Q: The target is a YdhG-like domain-containing protein from Microbulbifer, with this sequence: MDTSSQSIPTSIPSLLADYLSPLSPQRSERLHKLHNLVTANYPDANLSLKYKMPTYEQGAGWVALASQKQYVSVYTCERAHIQPYLDKHPKTKCGTGCLNFRDNDDIVFEDLKPVLASAFSKK

The starting minibinder is: NKLEELRERLRSLIASGASPFSLLDAAEEFEKENGVSMADLIEIHRDEFEKMFGEDFADNWKQ

Computed backbone of the complex, before any changes:
């Protein structure tokens, strides 16, 4: 393992750290990376736990992250927000407005940027 | 039937593009008013919750 990447100071809110604490290293890493993607692009979004799920809100726009039994989930309120990801990755498991990434699925973080842009532009 | 009224409310929230937390809020409100647990409500209305959250949601809630 390249330890130089682990020496960079990384600060996450205690709310998220507590959420990640009981998870496997893989699940924790995936959710940490998703958190970083959200906060890097939407630094003013407010993070809270809603129904045991890290939820990021900015105005009327929001996304939520979760560790579920079989997958890591990105939740949005409607299909249109996740469609840009599904257009490129049509075999991805999903609900109406959520993407569900099993542990053996790759998460293409660059392709989630349009999903976040759509979700956070909601009026 | 209060359970059927909740189902119609959940379907209306889904159709209007409401936050998935609106479904959980509605279930929590029903629990407070009628004494049916959220775990039971999510299972009874599994189709609605799984449509919004994905096929494992009701099972995950029990954990």

A: Every structure and effect on binding here is a computed prediction, presumably a reasonable guess, and none is measured.

Q: The first round pairs binder mutations S19D and M52I. S19 grazes target W62 and C77, and M52 grazes target T96, G97 and C98. Does the pair improve predicted binding?

A: Yes, and this becomes the parent sequence, the basis for further mutations. D19 settles against target W62, I52 keeps only light contact, and binder E55 gains a salt bridge to target K93. Neither mutation can be credited alone.

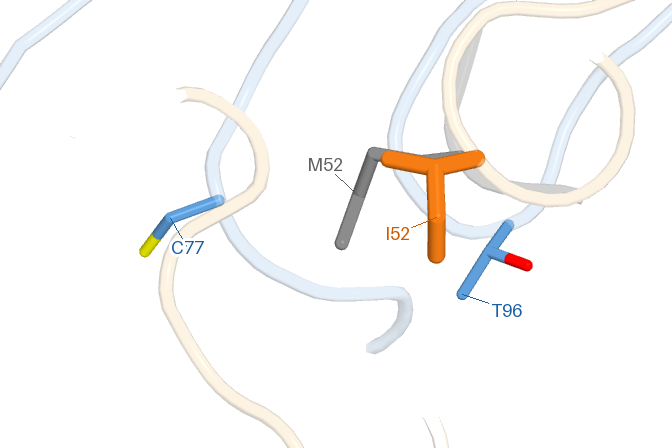
M52I near target C77 and T96, with the old side chain gray, the new one orange and target residues blue. Here and below, any dashes link polar atoms that lie close in one sampled model; some don't hold up in repeat predictions, and the text doesn't count them.

Q: Binder K51 hydrogen-bonds to target T96 through its backbone. Is K51E bad news for predicted binding?

A: No, neither good nor bad, so the parent sequence stays. Glutamate keeps the same backbone bonds, which probably explains why reversing the charge matters so little.

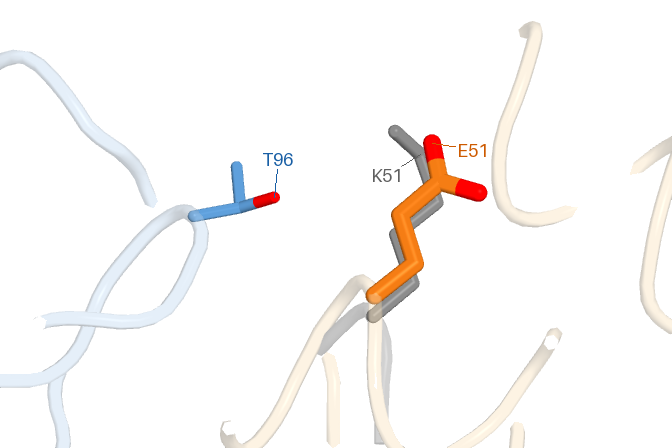
K51E beside target T96.

Q: Binder loop residue D56 lightly touches target Q70 and Y71. Does computed binding rise after D56Y?

A: No, it falls. The variant cannot be placed reliably on the target. A bulky ring may suit this loop poorly.

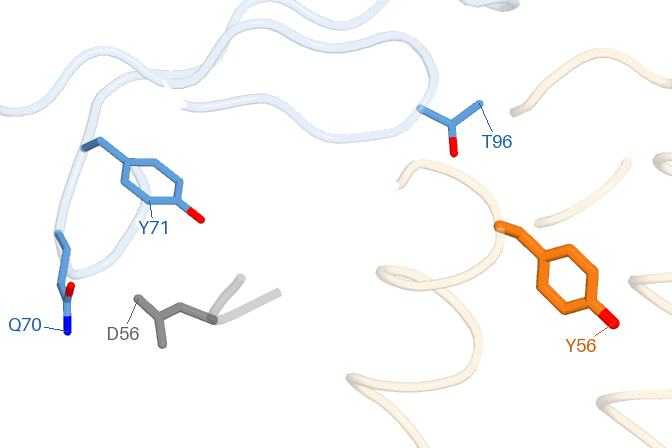
D56Y overlaid on the parent pose, near target Q70, Y71 and T96.

Q: Back at binder K51, with its backbone bonds to target T96, would K51R be a step backward?

A: Yes, predicted binding worsens, and the binder's placement becomes uncertain. The contacts don't explain why arginine, which keeps the charge, fares worse than glutamate.

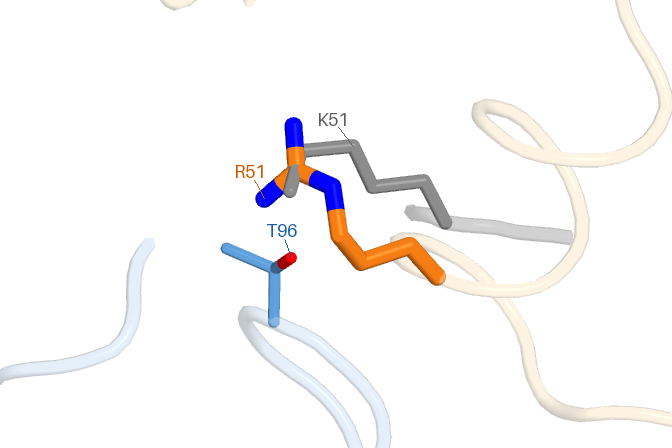
K51R beside target T96.

Q: E28, in the binder's second helix, hydrogen-bonds to target Y51 and rests against it. Is modelled binding enhanced by E28K?

A: No, essentially unaltered, and E28 stays. Lysine only brushes target Y51, suggesting that this hydrogen bond is dispensable.

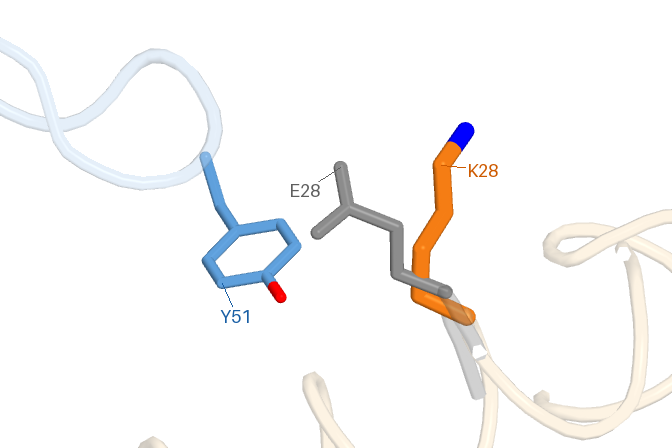
E28K beside target Y51.

Q: Binder F53 leans on target Y75, and binder F57 grazes target Q68 and Y75. Binder N60 lies against target Q68 and K69, hydrogen-bonding to the latter's backbone. Is complex formation favoured or disfavoured by F53S, F57Q and N60L together?

A: Strongly disfavoured in the prediction, with no dependable arrangement of the complex. Losing aromatic rings and a hydrogen-bonding amide could all hurt, but this round cannot separate them.

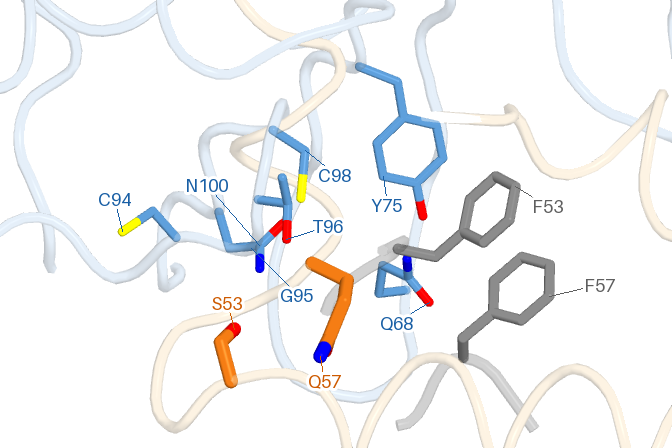
F53S and F57Q overlaid on the parent pose, near target Q68, Y75, C98 and N100.

Q: Does F53Q alone, replacing the binder ring that meets target Y75, improve binding?

A: No, it makes predicted binding worse and leaves the pose in doubt. The target's tyrosine probably prefers a nonpolar neighbour to a polar amide.

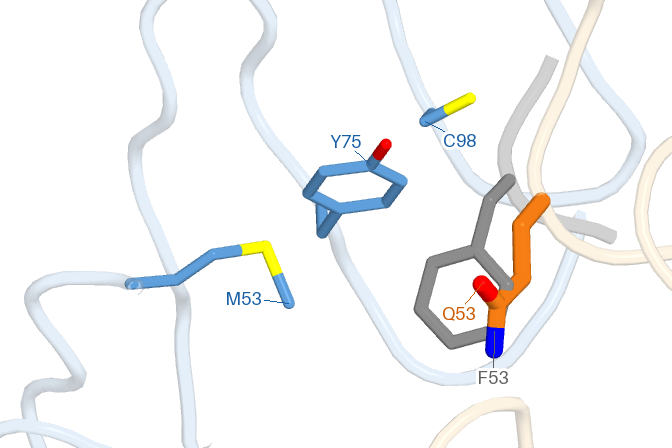
F53Q near target M53, Y75 and C98.

Q: This round combines D56G and N60Y. Binder D56 skims target Q70 and Y71, while binder N60 contacts target Q68 and K69. Is the pair bad news for predicted binding?

A: No, neither good nor bad, so it isn't kept. G56 brushes target Q68. Y60 hydrogen-bonds to target Y19 and the K52 backbone, and lies against target K52, M53, A66, S67 and Q68. Binder W61 also reaches target K52, but binder E55 loses its salt bridge to target K93. The gains and losses may cancel.

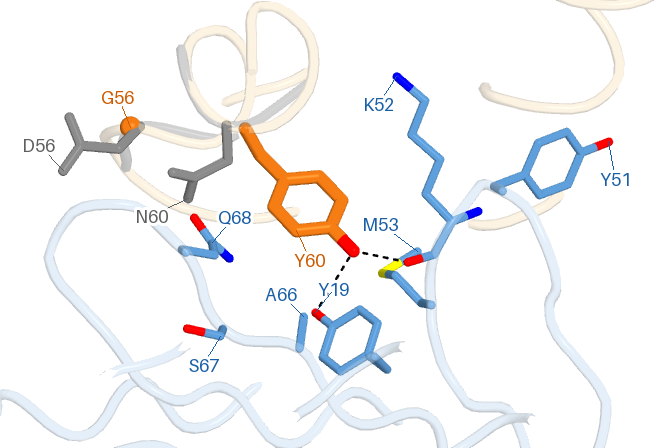
N60Y and D56G with target Y19, K52, M53, A66, S67 and Q68.

Q: Binder loop residue G54 sits just within reach of target G95, C98 and N100. Does computed binding rise after G54I?

A: No, it falls sharply, and no trustworthy pose emerges. A branched side chain may lack room here, or the loop may need backbone angles that glycine adopts easily.

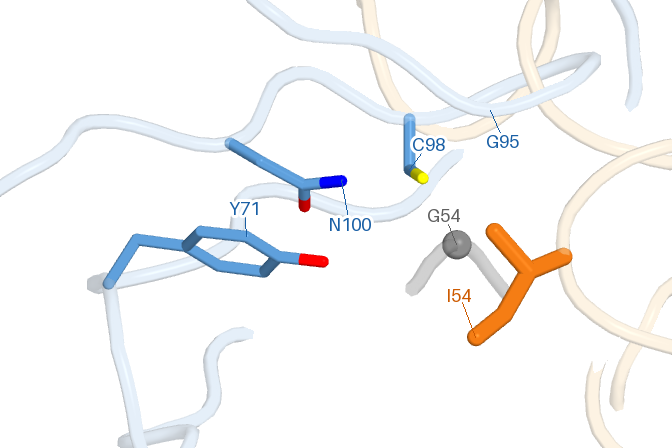
G54I overlaid on the parent pose, near target Y71, G95, C98 and N100.

Q: D25, in the binder's second helix, makes hydrogen bonds with target Y51. Would D25F be a step backward?

A: Yes, predicted binding worsens. Phenylalanine only skims target Y51, and binder M38 loses its contact with that tyrosine. The position appears to need a hydrogen-bonding group more than a ring.

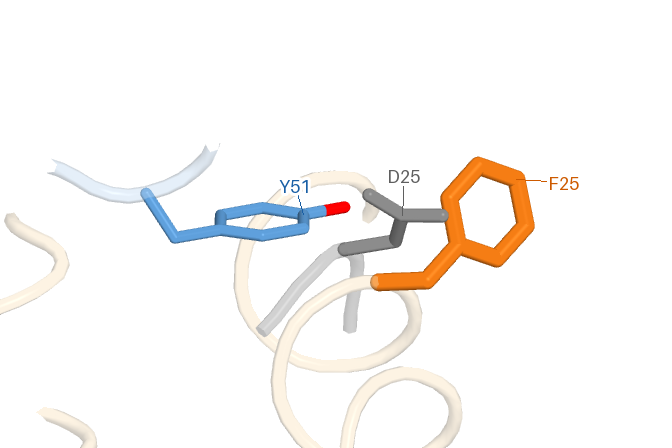
D25F beside target Y51.

Q: Binder F53, in the third helix, still rests on target Y75. Is modelled binding enhanced by F53M?

A: Yes, greatly enhanced, making this the parent sequence. The methionine keeps the contact with target Y75 and adds a backbone hydrogen bond to target N100, while binder P20 shifts from target C77 to Y75. A slim, flexible, nonpolar chain may let the binder seat better.

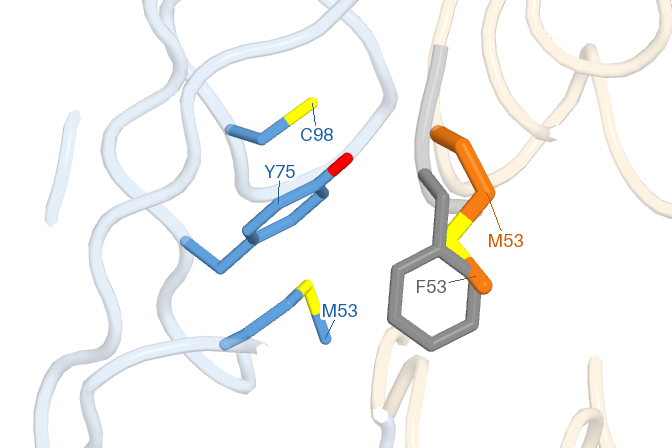
F53M near the target's own M53, Y75 and C98.

Q: N60, in the binder's fourth helix, now contacts target Q68, K69 and Y71 and hydrogen-bonds to the target backbone at K69 and Q70. Is complex formation favoured or disfavoured by N60T?

A: Disfavoured, as predicted. Threonine is left with a hydrogen bond to target Q68. It is probably too short to reach the backbone as asparagine does.

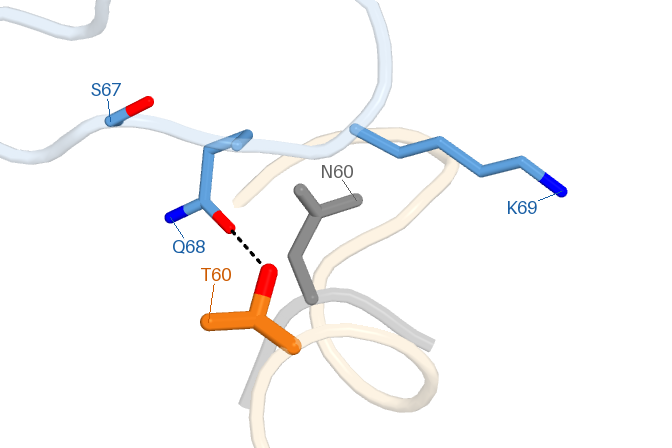
N60T near target S67, Q68 and K69, with the parent overlaid on the new pose.

Q: Binder M53 touches target Y75 and bonds through its backbone to target N100. Does M53Y improve binding?

A: No, it makes predicted binding much worse, with no reliable placement. Tyrosine brings back a rigid ring and adds a hydroxyl, probably an awkward combination for a snug, nonpolar site.

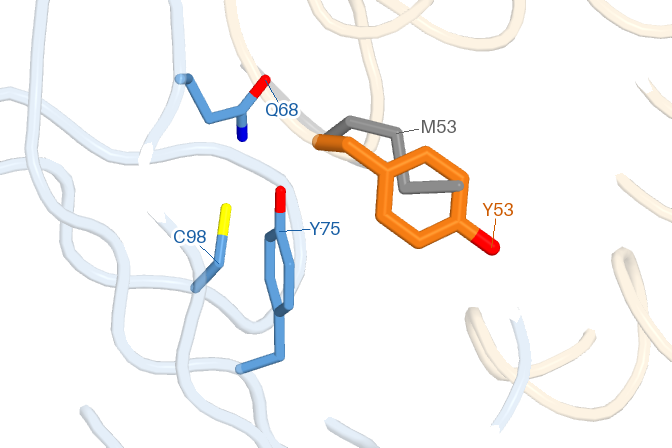
M53Y near target Q68, Y75 and C98.

Q: P20, in the binder's second helix, nestles against target W62 and Y75. Is P20F bad news for predicted binding?

A: Yes, very bad news. Phenylalanine keeps those partners and reaches target M53, but binder F21 loses that same residue, and binder K51 loses its backbone-to-backbone bond with target T96. The larger ring seems to push its neighbours out of place.

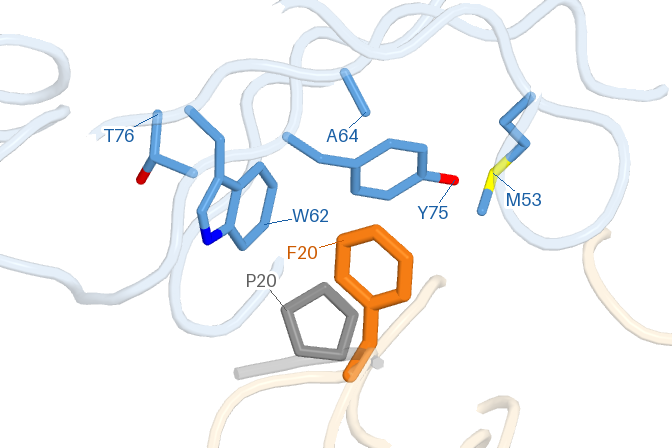
P20F among target M53, W62, A64, Y75 and T76.

Q: Binder F21 is surrounded by target K50, Y51, M53, T55, W62 and A64. Does computed binding rise after F21Y?

A: No, it falls steeply, and the complex becomes uncertain. This pocket likely offers the added hydroxyl too little room or no suitable partner.

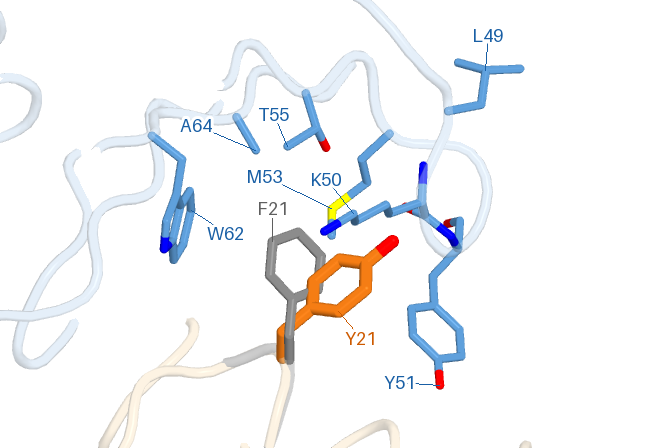
F21Y overlaid on the parent pose, among target K50, Y51, M53, T55, W62 and A64.

Q: Would M53L, at the binder's contact with target Y75 and N100, be a step backward?

A: Yes, predicted binding worsens greatly. Leucine makes a backbone hydrogen bond to target Y75 in place of methionine's contacts. Binder W61 gains target K52, but binder P20 leaves target Y75, and binder K51 and I52 lose their backbone pairing with target T96. Being nonpolar seems insufficient, and methionine's unbranched shape probably matters too.

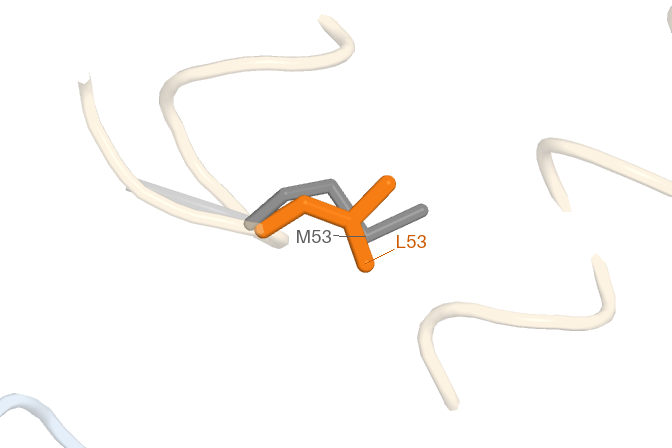
M53L, with the parent overlaid on the new pose.

Q: F57, in the binder's fourth helix, makes glancing contact with target Q68, Y71 and Y75. Is modelled binding enhanced by F57Y?

A: Yes, enhanced, and it joins the parent sequence. Tyrosine touches the same residues just as lightly. Binder D56 now rests on target Q70, and binder N60 gains a hydrogen bond to target Q68 while giving up some contact with target K69, Q70 and Y71. These exchanges don't clearly explain the gain.

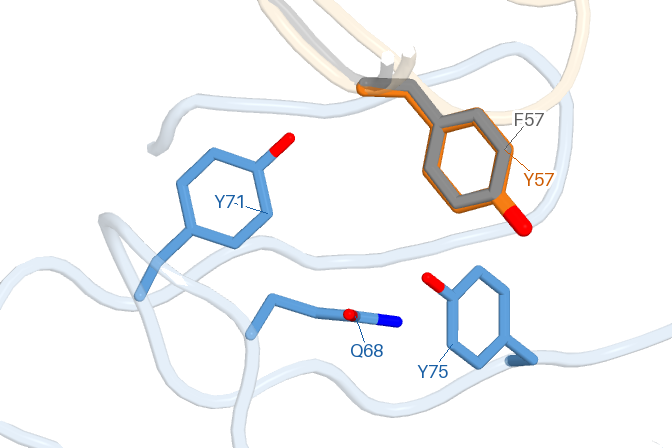
F57Y near target Q68, Y71 and Y75.

Q: Binder N1 and V36 lie in loops and S22 in the second helix, none in lasting contact with the target. Is complex formation favoured or disfavoured by N1S, S22A and V36I together?

A: Favoured in the prediction, and all three enter the parent sequence. The new residues make no steady contact either, so the benefit may be indirect. Alanine generally stabilizes helices relative to serine, but no mutation is isolated here.

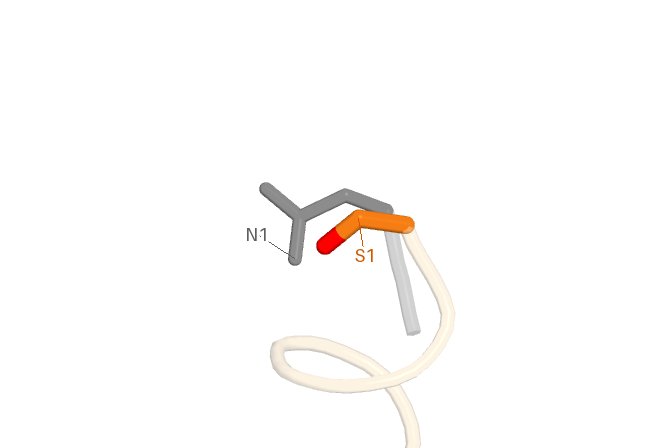
N1S in the binder.

Q: Does M53R, replacing the binder methionine beside target Y75 and N100, improve binding?

A: No, it makes predicted binding far worse, and the binder finds no convincing position. Arginine is long and flexible, but its bulky, charged tip probably suits this site poorly.

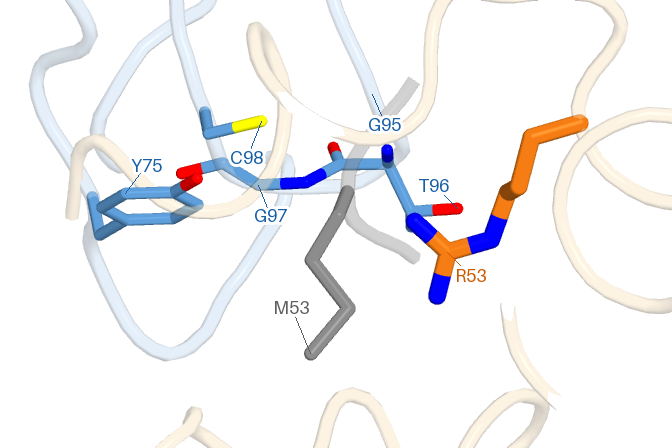
M53R overlaid on the parent pose, near target Y75, G95, T96, G97 and C98.

Q: Which design comes out best overall?

A: The one carrying N1S, S19D, S22A, V36I, M52I, F53M and F57Y. It is predicted to bind far better than the start, with a confidently modelled interface. Its sequence is: SKLEELRERLRSLIASGADPFALLDAAEEFEKENGISMADLIEIHRDEFEKIMGEDYADNWKQ

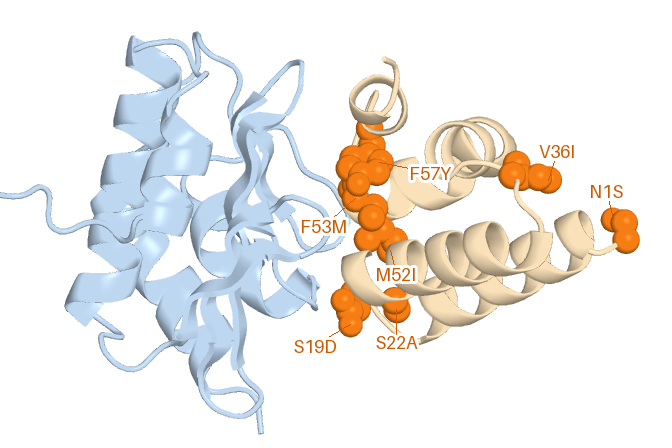
The final complex, with the target pale blue, the binder pale orange and mutated side chains as orange spheres.

Q: What does this target want from a binder?

A: The predictions favour a closely fitted nonpolar centre: binder F21 in the pocket lined by target M53, W62 and A64, compact P20 against target W62 and Y75, and a flexible methionine at binder position 53 against target Y75.

Around it they favour hydrogen bonds, from binder D25 to target Y51, from binder N60 to target Q68 and K69, and from the binder backbone at 18, 51, 52 and 53 to target C77, T96 and N100. Tyrosine is preferred over phenylalanine at binder position 57, while the charge reversals E28K and K51E are tolerated.

In the binder, the predictions argue against rings at 20, 25 and 56, a hydroxyl on F21, bulk at G54, arginine at 51, threonine at 60, and polar, aromatic or branched replacements for M53.